Scientist: The target is a transcriptional regulator from Streptomyces microflavus: MTLQVATHRGPAEGVEAAHPRSARRVPATLAALAGPRHGTVSLPLHLAWSRLREFDLDQPRLQMSCYRLVLGEGMHDDLVEYLNRDLLVTMWPTLRTLISRDSRDVWEGAFDELALSARTAA

The starting antibody Fv is: VH: EVQLLESGGGLEQPGGSLRLSCVVSGFTFSSYDMNWVRQAPGKGLEWVAIIHYDGSGKYHADSVKGRFTISRDDSKNTLFLQMNNLRAEDTAVYYCTTDATYTKKGGFDFWGQGTLVTVSS VL: DIVMTQSPLSLPVSPGEPASISCRSTQSLGPPPDLFLDWYLQKPGQSPQLLIYLDSNRFSGVPDRFSGSGSGTYFTLKISRVEAEDFGVYYCVQFMYPPMTFGQGTKLEIK

Computed backbone of the complex, before any changes:
Amino acid sequence: MTLQVATHRGPAEGVEAAHPRSARRVPATLAALAGPRHGTVSLPLHLAWSRLREFDLDQPRLQMSCYRLVLGEGMHDDLVEYLNRDLLVTMWPTLRTLISRDSRDVWEGAFDELALSARTAA
Amino acid sequence: EVQLLESGGGLEQPGGSLRLSCVVSGFTFSSYDMNWVRQAPGKGLEWVAIIHYDGSGKYHADSVKGRFTISRDDSKNTLFLQMNNLRAEDTAVYYCTTDATYTKKGGFDFWGQGTLVTVSS
Amino acid sequence: DIVMTQSPLSLPVSPGEPASISCRSTQSLGPPPDLFLDWYLQKPGQSPQLLIYLDSNRFSGVPDRFSGSGSGTYFTLKISRVEAEDFGVYYCVQFMYPPMTFGQGTKLEIK
């Protein structure tokens, strides 16, 4: 796994949360991403800190928002639990514009499917 | 009928302390995240703190961090704000609010009427 | 912190006329169309009340003359025909990242 801990602005204003400060972990394979494709997902509080925590994956705006939060704030176990391989690949052309360049480069470098998805949209 | 009733406001000197309470009814308190939001006289809204429904997470605005502590007692349906080392800039109406939730029927958002805190020499 | 900047700060309007209030964030508030922004109205002497949630959805009981939209860091609340009960102070708020931050408010007032 080549994902590095990235600085992000999402953690609580302090060290009050028991949640680790910004660890992210790229999975070994995209096949490990067997998260839900349909229905409502309730994100844990470290991923969705206020107001919107339930995401109906059958609504495109909520689906995209869910994936942006999980990619931006998620640790390895979050990625495996909440992301689905097919959805990630399909949404990647948009998602890649919403995450940091460092994260984008790591994910596209690790997974040819995502690099191809980005090139197809370009 | 949903009710959020704040109390504990009043006049204090700089460096003093106050404890705000918000008693709620009409919904299952233990299922909802709660906020304090304040409004200085004639000014806009400023978020102060959130506590998550299970008490596991708390966030405070930088302006109050280290001085204010949000807490809850679900057995009494009560939200608290412990305010220590008060400053003049803490003068405001303090609102107890549910953290808005969004459901297919339009969501859940309730605010109390507020309690006034005045900090002056 | 994400700073929310509203414009105008005061908006005089006659009943029956349209109104438009903007809000700009220092960071993107979600994927297009943006989501992590709500709008509140505080009528004189009252607590704030939610009008628009998740950028563009009307809260329960909010008339269809209110609409919200946004793109990237720029968000707009529109009232197609201002009614007497619409006067007060309008706030945008972001909740994507802590701390939750409000705009400074736009006072909609009778011209």

How does it sit?

Colleague: The structures and outcomes here all come from computation, with no assay behind them. Numbering runs sequentially along each chain. The Fv surrounds a target loop, with VH Trp47, Ile50 and Tyr59 against its Trp49. VH Asp99 and VL Asp38 form salt bridges to target Arg51, and VH Asp33 and Asp99 to Arg53. CDR-L1 lies along the neighbouring helices.

Scientist: Take VL P31A with VL L35I. Pro31 rests on target Met64, Ser65 and Leu98, while Leu35 grazes Arg61, Leu62 and Ser65. What happens?

Colleague: The variant ranks far worse, with no reliable pose. Losing proline's rigidity or adding a branch near the backbone could distort CDR-L1.

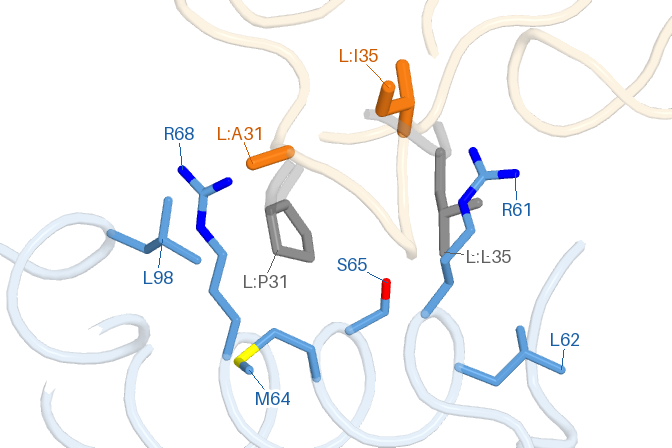
VL P31A and L35I overlaid on the parent pose near target Arg61, Met64 and Leu98, with old side chains gray, new ones orange and target residues blue. Dashes in these pictures mark polar contacts in a single prediction; the discussion ignores those that don't recur across predictions.

Scientist: What about VL P32E with VL D34F? Pro32 lies against target Leu98, and Asp34 has no lasting contact.

Colleague: The pair is predicted to be beneficial and becomes the parent sequence. The pose shifts: Phe34 makes a backbone hydrogen bond with target Arg61, Glu32 brushes Thr94 and Leu98, and VL Pro31 leaves Met64 and Ser65. The loop may settle more favourably, though neither swap can be credited alone.

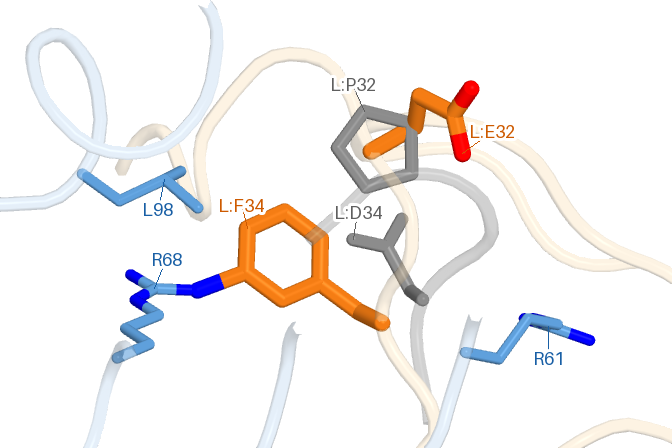
VL D34F and P32E with target Arg61, Arg68 and Leu98.

Scientist: And VH Y102G with VL Y97R? Tyr102 packs against target Arg51 and Leu52; Tyr97 skims Trp49, Arg68, Glu73 and Leu98.

Colleague: By the model, that is much less likely to bind, and its placement is uncertain. Glycine removes a ring covering Arg51, and the new arginine might repel Arg68.

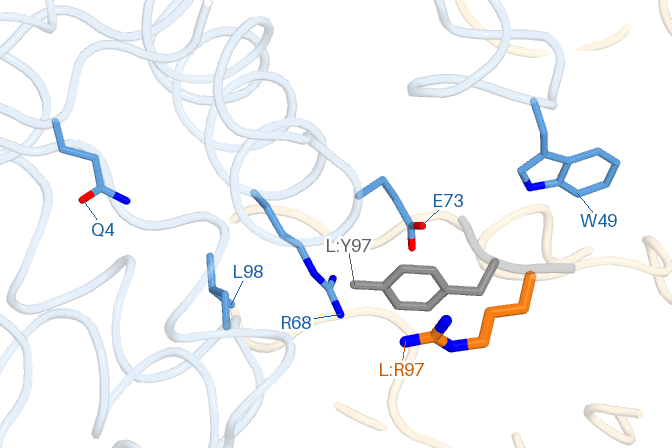
VL Y97R with target Trp49, Arg68 and Glu73.

Scientist: Consider VH K104N with VL F95N. Lys104 has no persistent target contact. Phe95 lies against target Ser50 and Arg51, with a backbone hydrogen bond to Trp49.

Colleague: This is predicted to be strongly deleterious, leaving no dependable pose. Phe95 is the likelier cause, since asparagine cannot supply its broad nonpolar face.

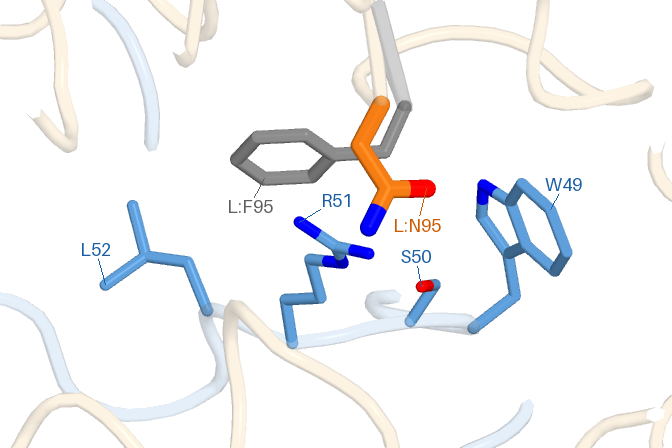
VL F95N overlaid on the parent pose beside target Trp49, Ser50 and Arg51.

Scientist: Suppose VL L35I and VL Y97R come together. Leu35 now packs against target Arg61 and Leu62, and Tyr97 lightly meets Trp49, Arg68, Glu73 and Leu98.

Colleague: They are expected to hurt badly, and the model cannot place the Fv confidently. Both have appeared in other poorly ranked pairs, so both are suspect, without either being isolated.

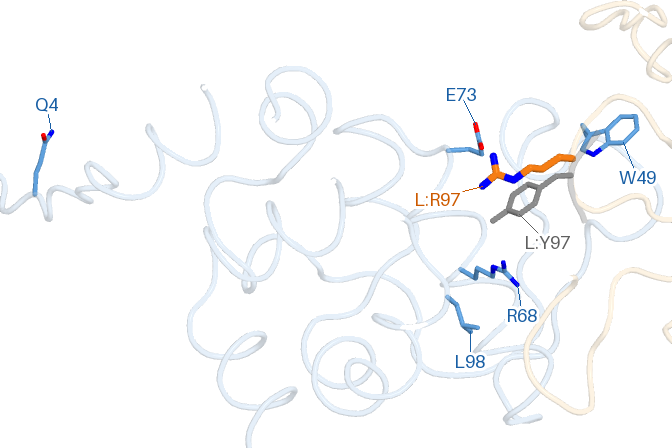
VL Y97R beside target Trp49, Arg68 and Leu98.

Scientist: How about VH D33Q with VL F95Q? Asp33 pairs with target Arg53, and Phe95 sits against Ser50 and Arg51.

Colleague: It ranks much worse, with no settled pose. Neutral glutamine can replace neither a salt bridge nor an aromatic ring, so two supports of the target loop probably weaken together.

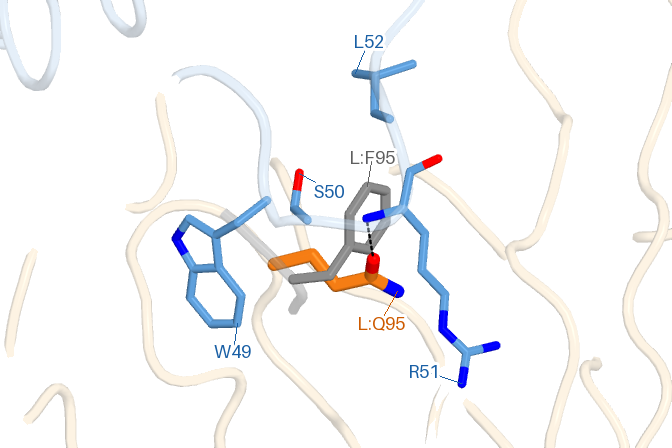
VL F95Q with target Trp49, Ser50 and Arg51.

Scientist: Then VH K104H with VL F95H, putting histidine at the noncontacting lysine and at the ring beside target Arg51?

Colleague: That is predicted to be severely damaging, with no credible pose. Histidine may be too small and polar to replace phenylalanine, although Lys104 could also matter indirectly.

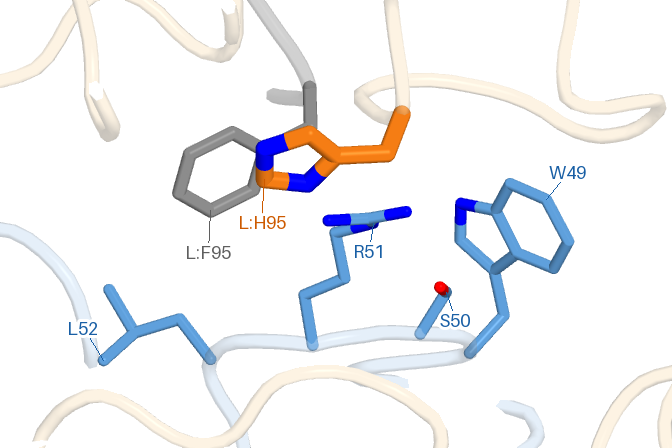
VL F95H beside target Ser50, Arg51 and Leu52.

Scientist: What of VL F34W with VL D38Q? Phe34 has its backbone bond with target Arg61, and Asp38 a salt bridge to Arg51.

Colleague: The model finds binding far less likely and gives no trustworthy pose. Removing a countercharge from Arg51 is a plausible cause, and tryptophan's bulk may contribute.

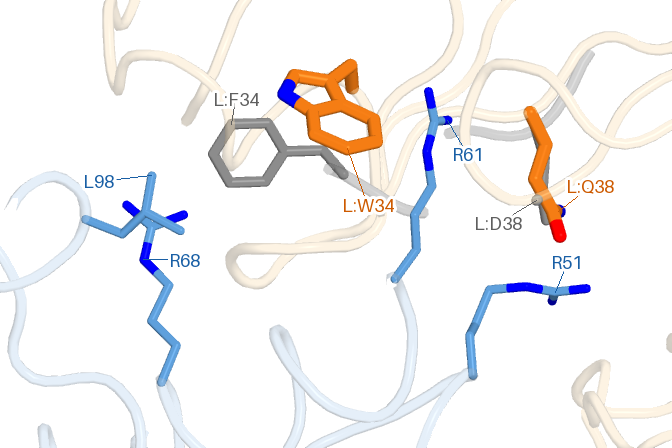
VL F34W and D38Q with target Arg51, Arg61 and Leu98.

Scientist: Take VL E32S with VL F95I. Glu32 just reaches target Thr94 and Leu98, while Phe95 flanks Ser50 and Arg51.

Colleague: They are predicted to be highly deleterious, and the pose is unresolved. Isoleucine is nonpolar but lacks a flat face. With the other replacements at 95, this suggests phenylalanine's shape matters as well as its hydrophobicity, though each came with a second swap.

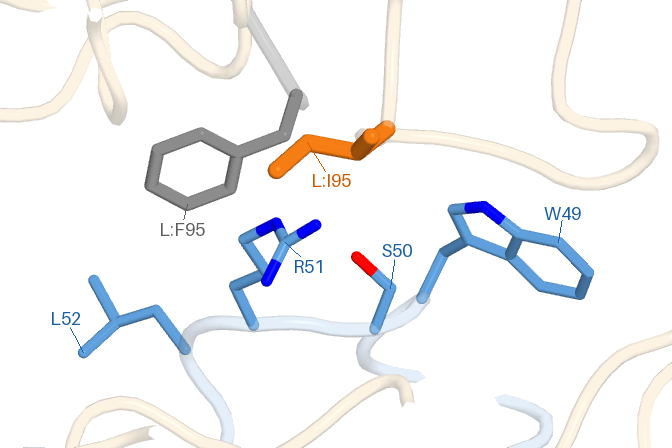
VL F95I with target Trp49, Ser50 and Arg51.

Scientist: And VH T103L with VL F36P? Thr103 grazes target Glu54; Phe36 nestles against Leu52, Ser65 and Leu69.

Colleague: The variant ranks far below the parent sequence, without a convincing pose. Proline probably gives up the packing against those leucines and may bend CDR-L1.

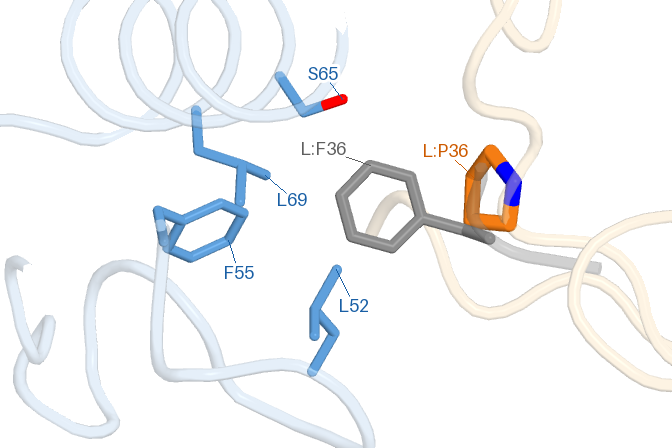
VL F36P with target Leu52, Ser65 and Leu69.

Scientist: What about VH Y59W with VL F36H? Tyr59 leans on target Trp49, and Phe36 on Leu52, Ser65 and Leu69.

Colleague: These are expected to hurt greatly, and no firm pose emerges. A polar histidine seems poorly matched to leucines, while tryptophan could crowd Trp49.

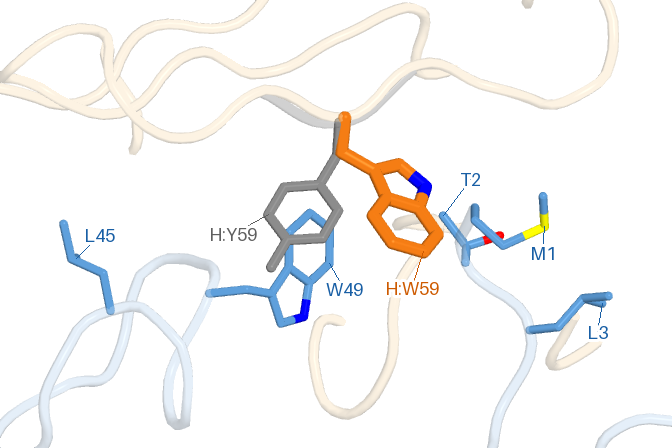
VH Y59W overlaid on the parent pose near target Leu45 and Trp49.

Scientist: Consider VH Y59I with VH T103S. Tyr59 contacts target Trp49, and Thr103 only brushes Glu54.

Colleague: This is predicted to be advantageous, and both swaps join the parent sequence. Ile59 still packs against Trp49, while Ser103 has no consistent contact. Position 59 apparently needs no ring, but the contacts do not explain the gain.

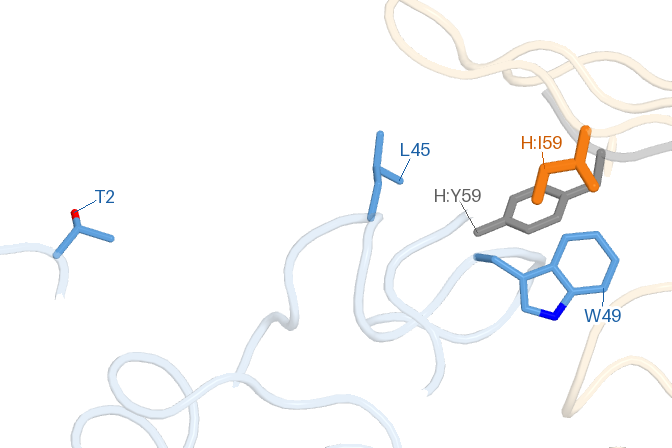
VH Y59I with target Leu45 and Trp49.

Scientist: How does VH I50S with VL F36H fare? Ile50 presses on target Trp49, and Phe36 now touches Leu52, Phe55, Ser65 and Leu69.

Colleague: It is far less likely to bind, by the model, which finds no reliable placement. Both swaps put polar groups against nonpolar surfaces. F36H recurring with a different partner strengthens the suspicion that phenylalanine matters there.

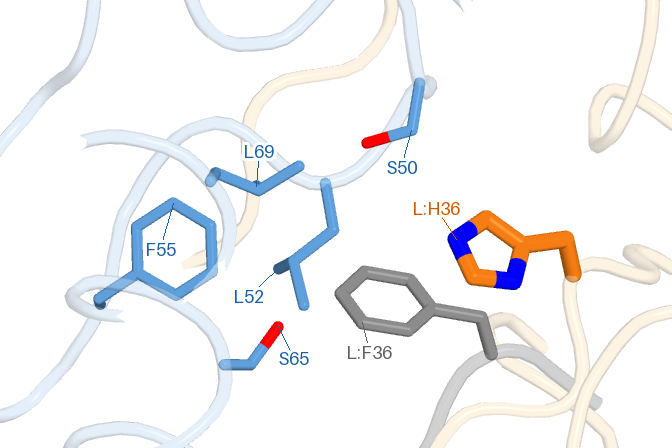
VL F36H with target Leu52, Phe55 and Leu69.

Scientist: And VL G30P with VL Y97H? Gly30 now has no stable contact, and Tyr97 skims target Trp49, Arg68, Leu69 and Glu73.

Colleague: It ranks worse, so the parent sequence stays. Pro30 packs against target Arg68, and His97 only grazes Trp49 and Glu73. VH Ile50 gains contact with Ser50, and VL Pro33 with Ser65. However, VH His52 loses its hydrogen bond to the Trp49 backbone, VL Phe36 leaves Ser65, and VL Met96 leaves Arg68. Those losses may outweigh the gains.

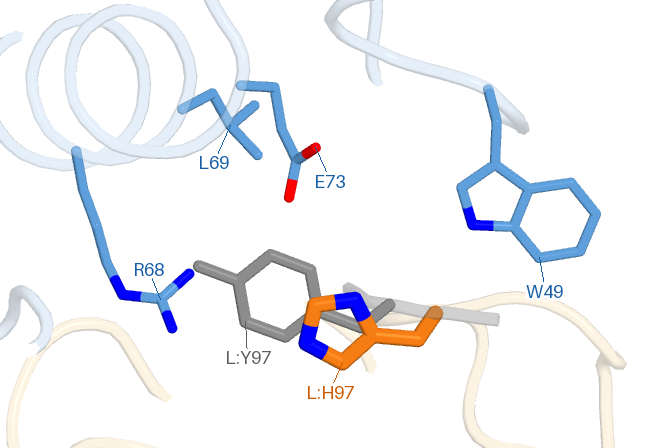
VL Y97H with target Trp49, Arg68 and Glu73.

Scientist: What about VH Y53W with VL L29D? Tyr53 now has only glancing contact with target Leu45, as does Leu29 with Arg68 and Leu98.

Colleague: The pair is expected to help and is kept. Trp53 packs against Leu45, plausibly because its larger ring reaches further, while Asp29 makes no lasting contact. VL Pro31 gains target Ile99 and Ser100, and VL Glu32 forms a backbone-to-backbone hydrogen bond with Thr97. Meanwhile VL Pro33 leaves Arg61, VL Phe36 leaves Leu69, and VL Met96 loses its backbone bond with Trp49. Either swap could drive the gain.

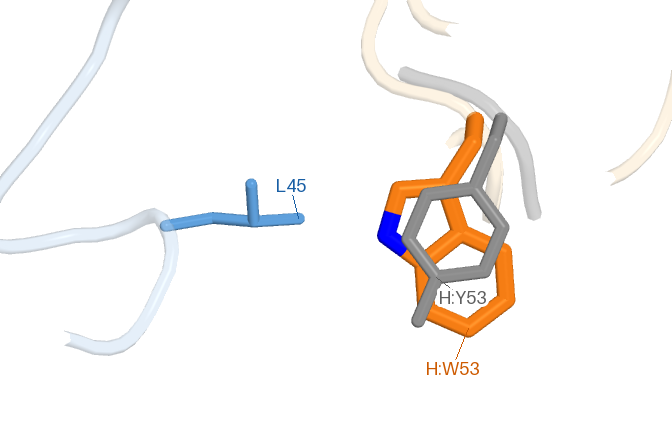
VH Y53W with target Leu45.

Scientist: Which design is best overall?

Colleague: That last variant, carrying VH Y53W, Y59I and T103S with VL L29D, P32E and D34F. It ranks far better than the start, and its predicted interface is confident: VH: EVQLLESGGGLEQPGGSLRLSCVVSGFTFSSYDMNWVRQAPGKGLEWVAIIHWDGSGKIHADSVKGRFTISRDDSKNTLFLQMNNLRAEDTAVYYCTTDATYSKKGGFDFWGQGTLVTVSS VL: DIVMTQSPLSLPVSPGEPASISCRSTQSDGPEPFLFLDWYLQKPGQSPQLLIYLDSNRFSGVPDRFSGSGSGTYFTLKISRVEAEDFGVYYCVQFMYPPMTFGQGTKLEIK

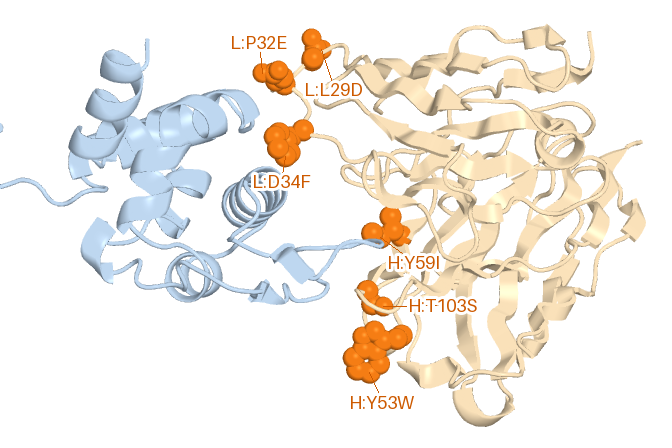
The whole final complex, with the target pale blue, the binder pale orange and side chains differing from the start as orange spheres.

Scientist: What does this target want from a binder?

Colleague: The predictions favour acidic partners for its arginines: VH Asp99 and VL Asp38 for Arg51, VH Asp33 and Asp99 for Arg53, and VL Asp55 for Arg61. They also favour aromatic rings around Arg51, from VH Tyr102 and VL Tyr40 and Phe95. Target Trp49 suits nonpolar neighbours such as VH Trp47, Ile50 and Ile59, and Leu45 suits a large ring at VH 53. Along the helices, VL Phe34 and Phe36 supply packing, while VL Tyr97 hydrogen-bonds to Arg68.

The predictions argue against neutralising VH Asp33 or VL Asp38, replacing VL Phe95 or Phe36, or putting arginine at VL 97. Since every swap came paired, these cautions are inferences, best supported where the same position recurs with different partners.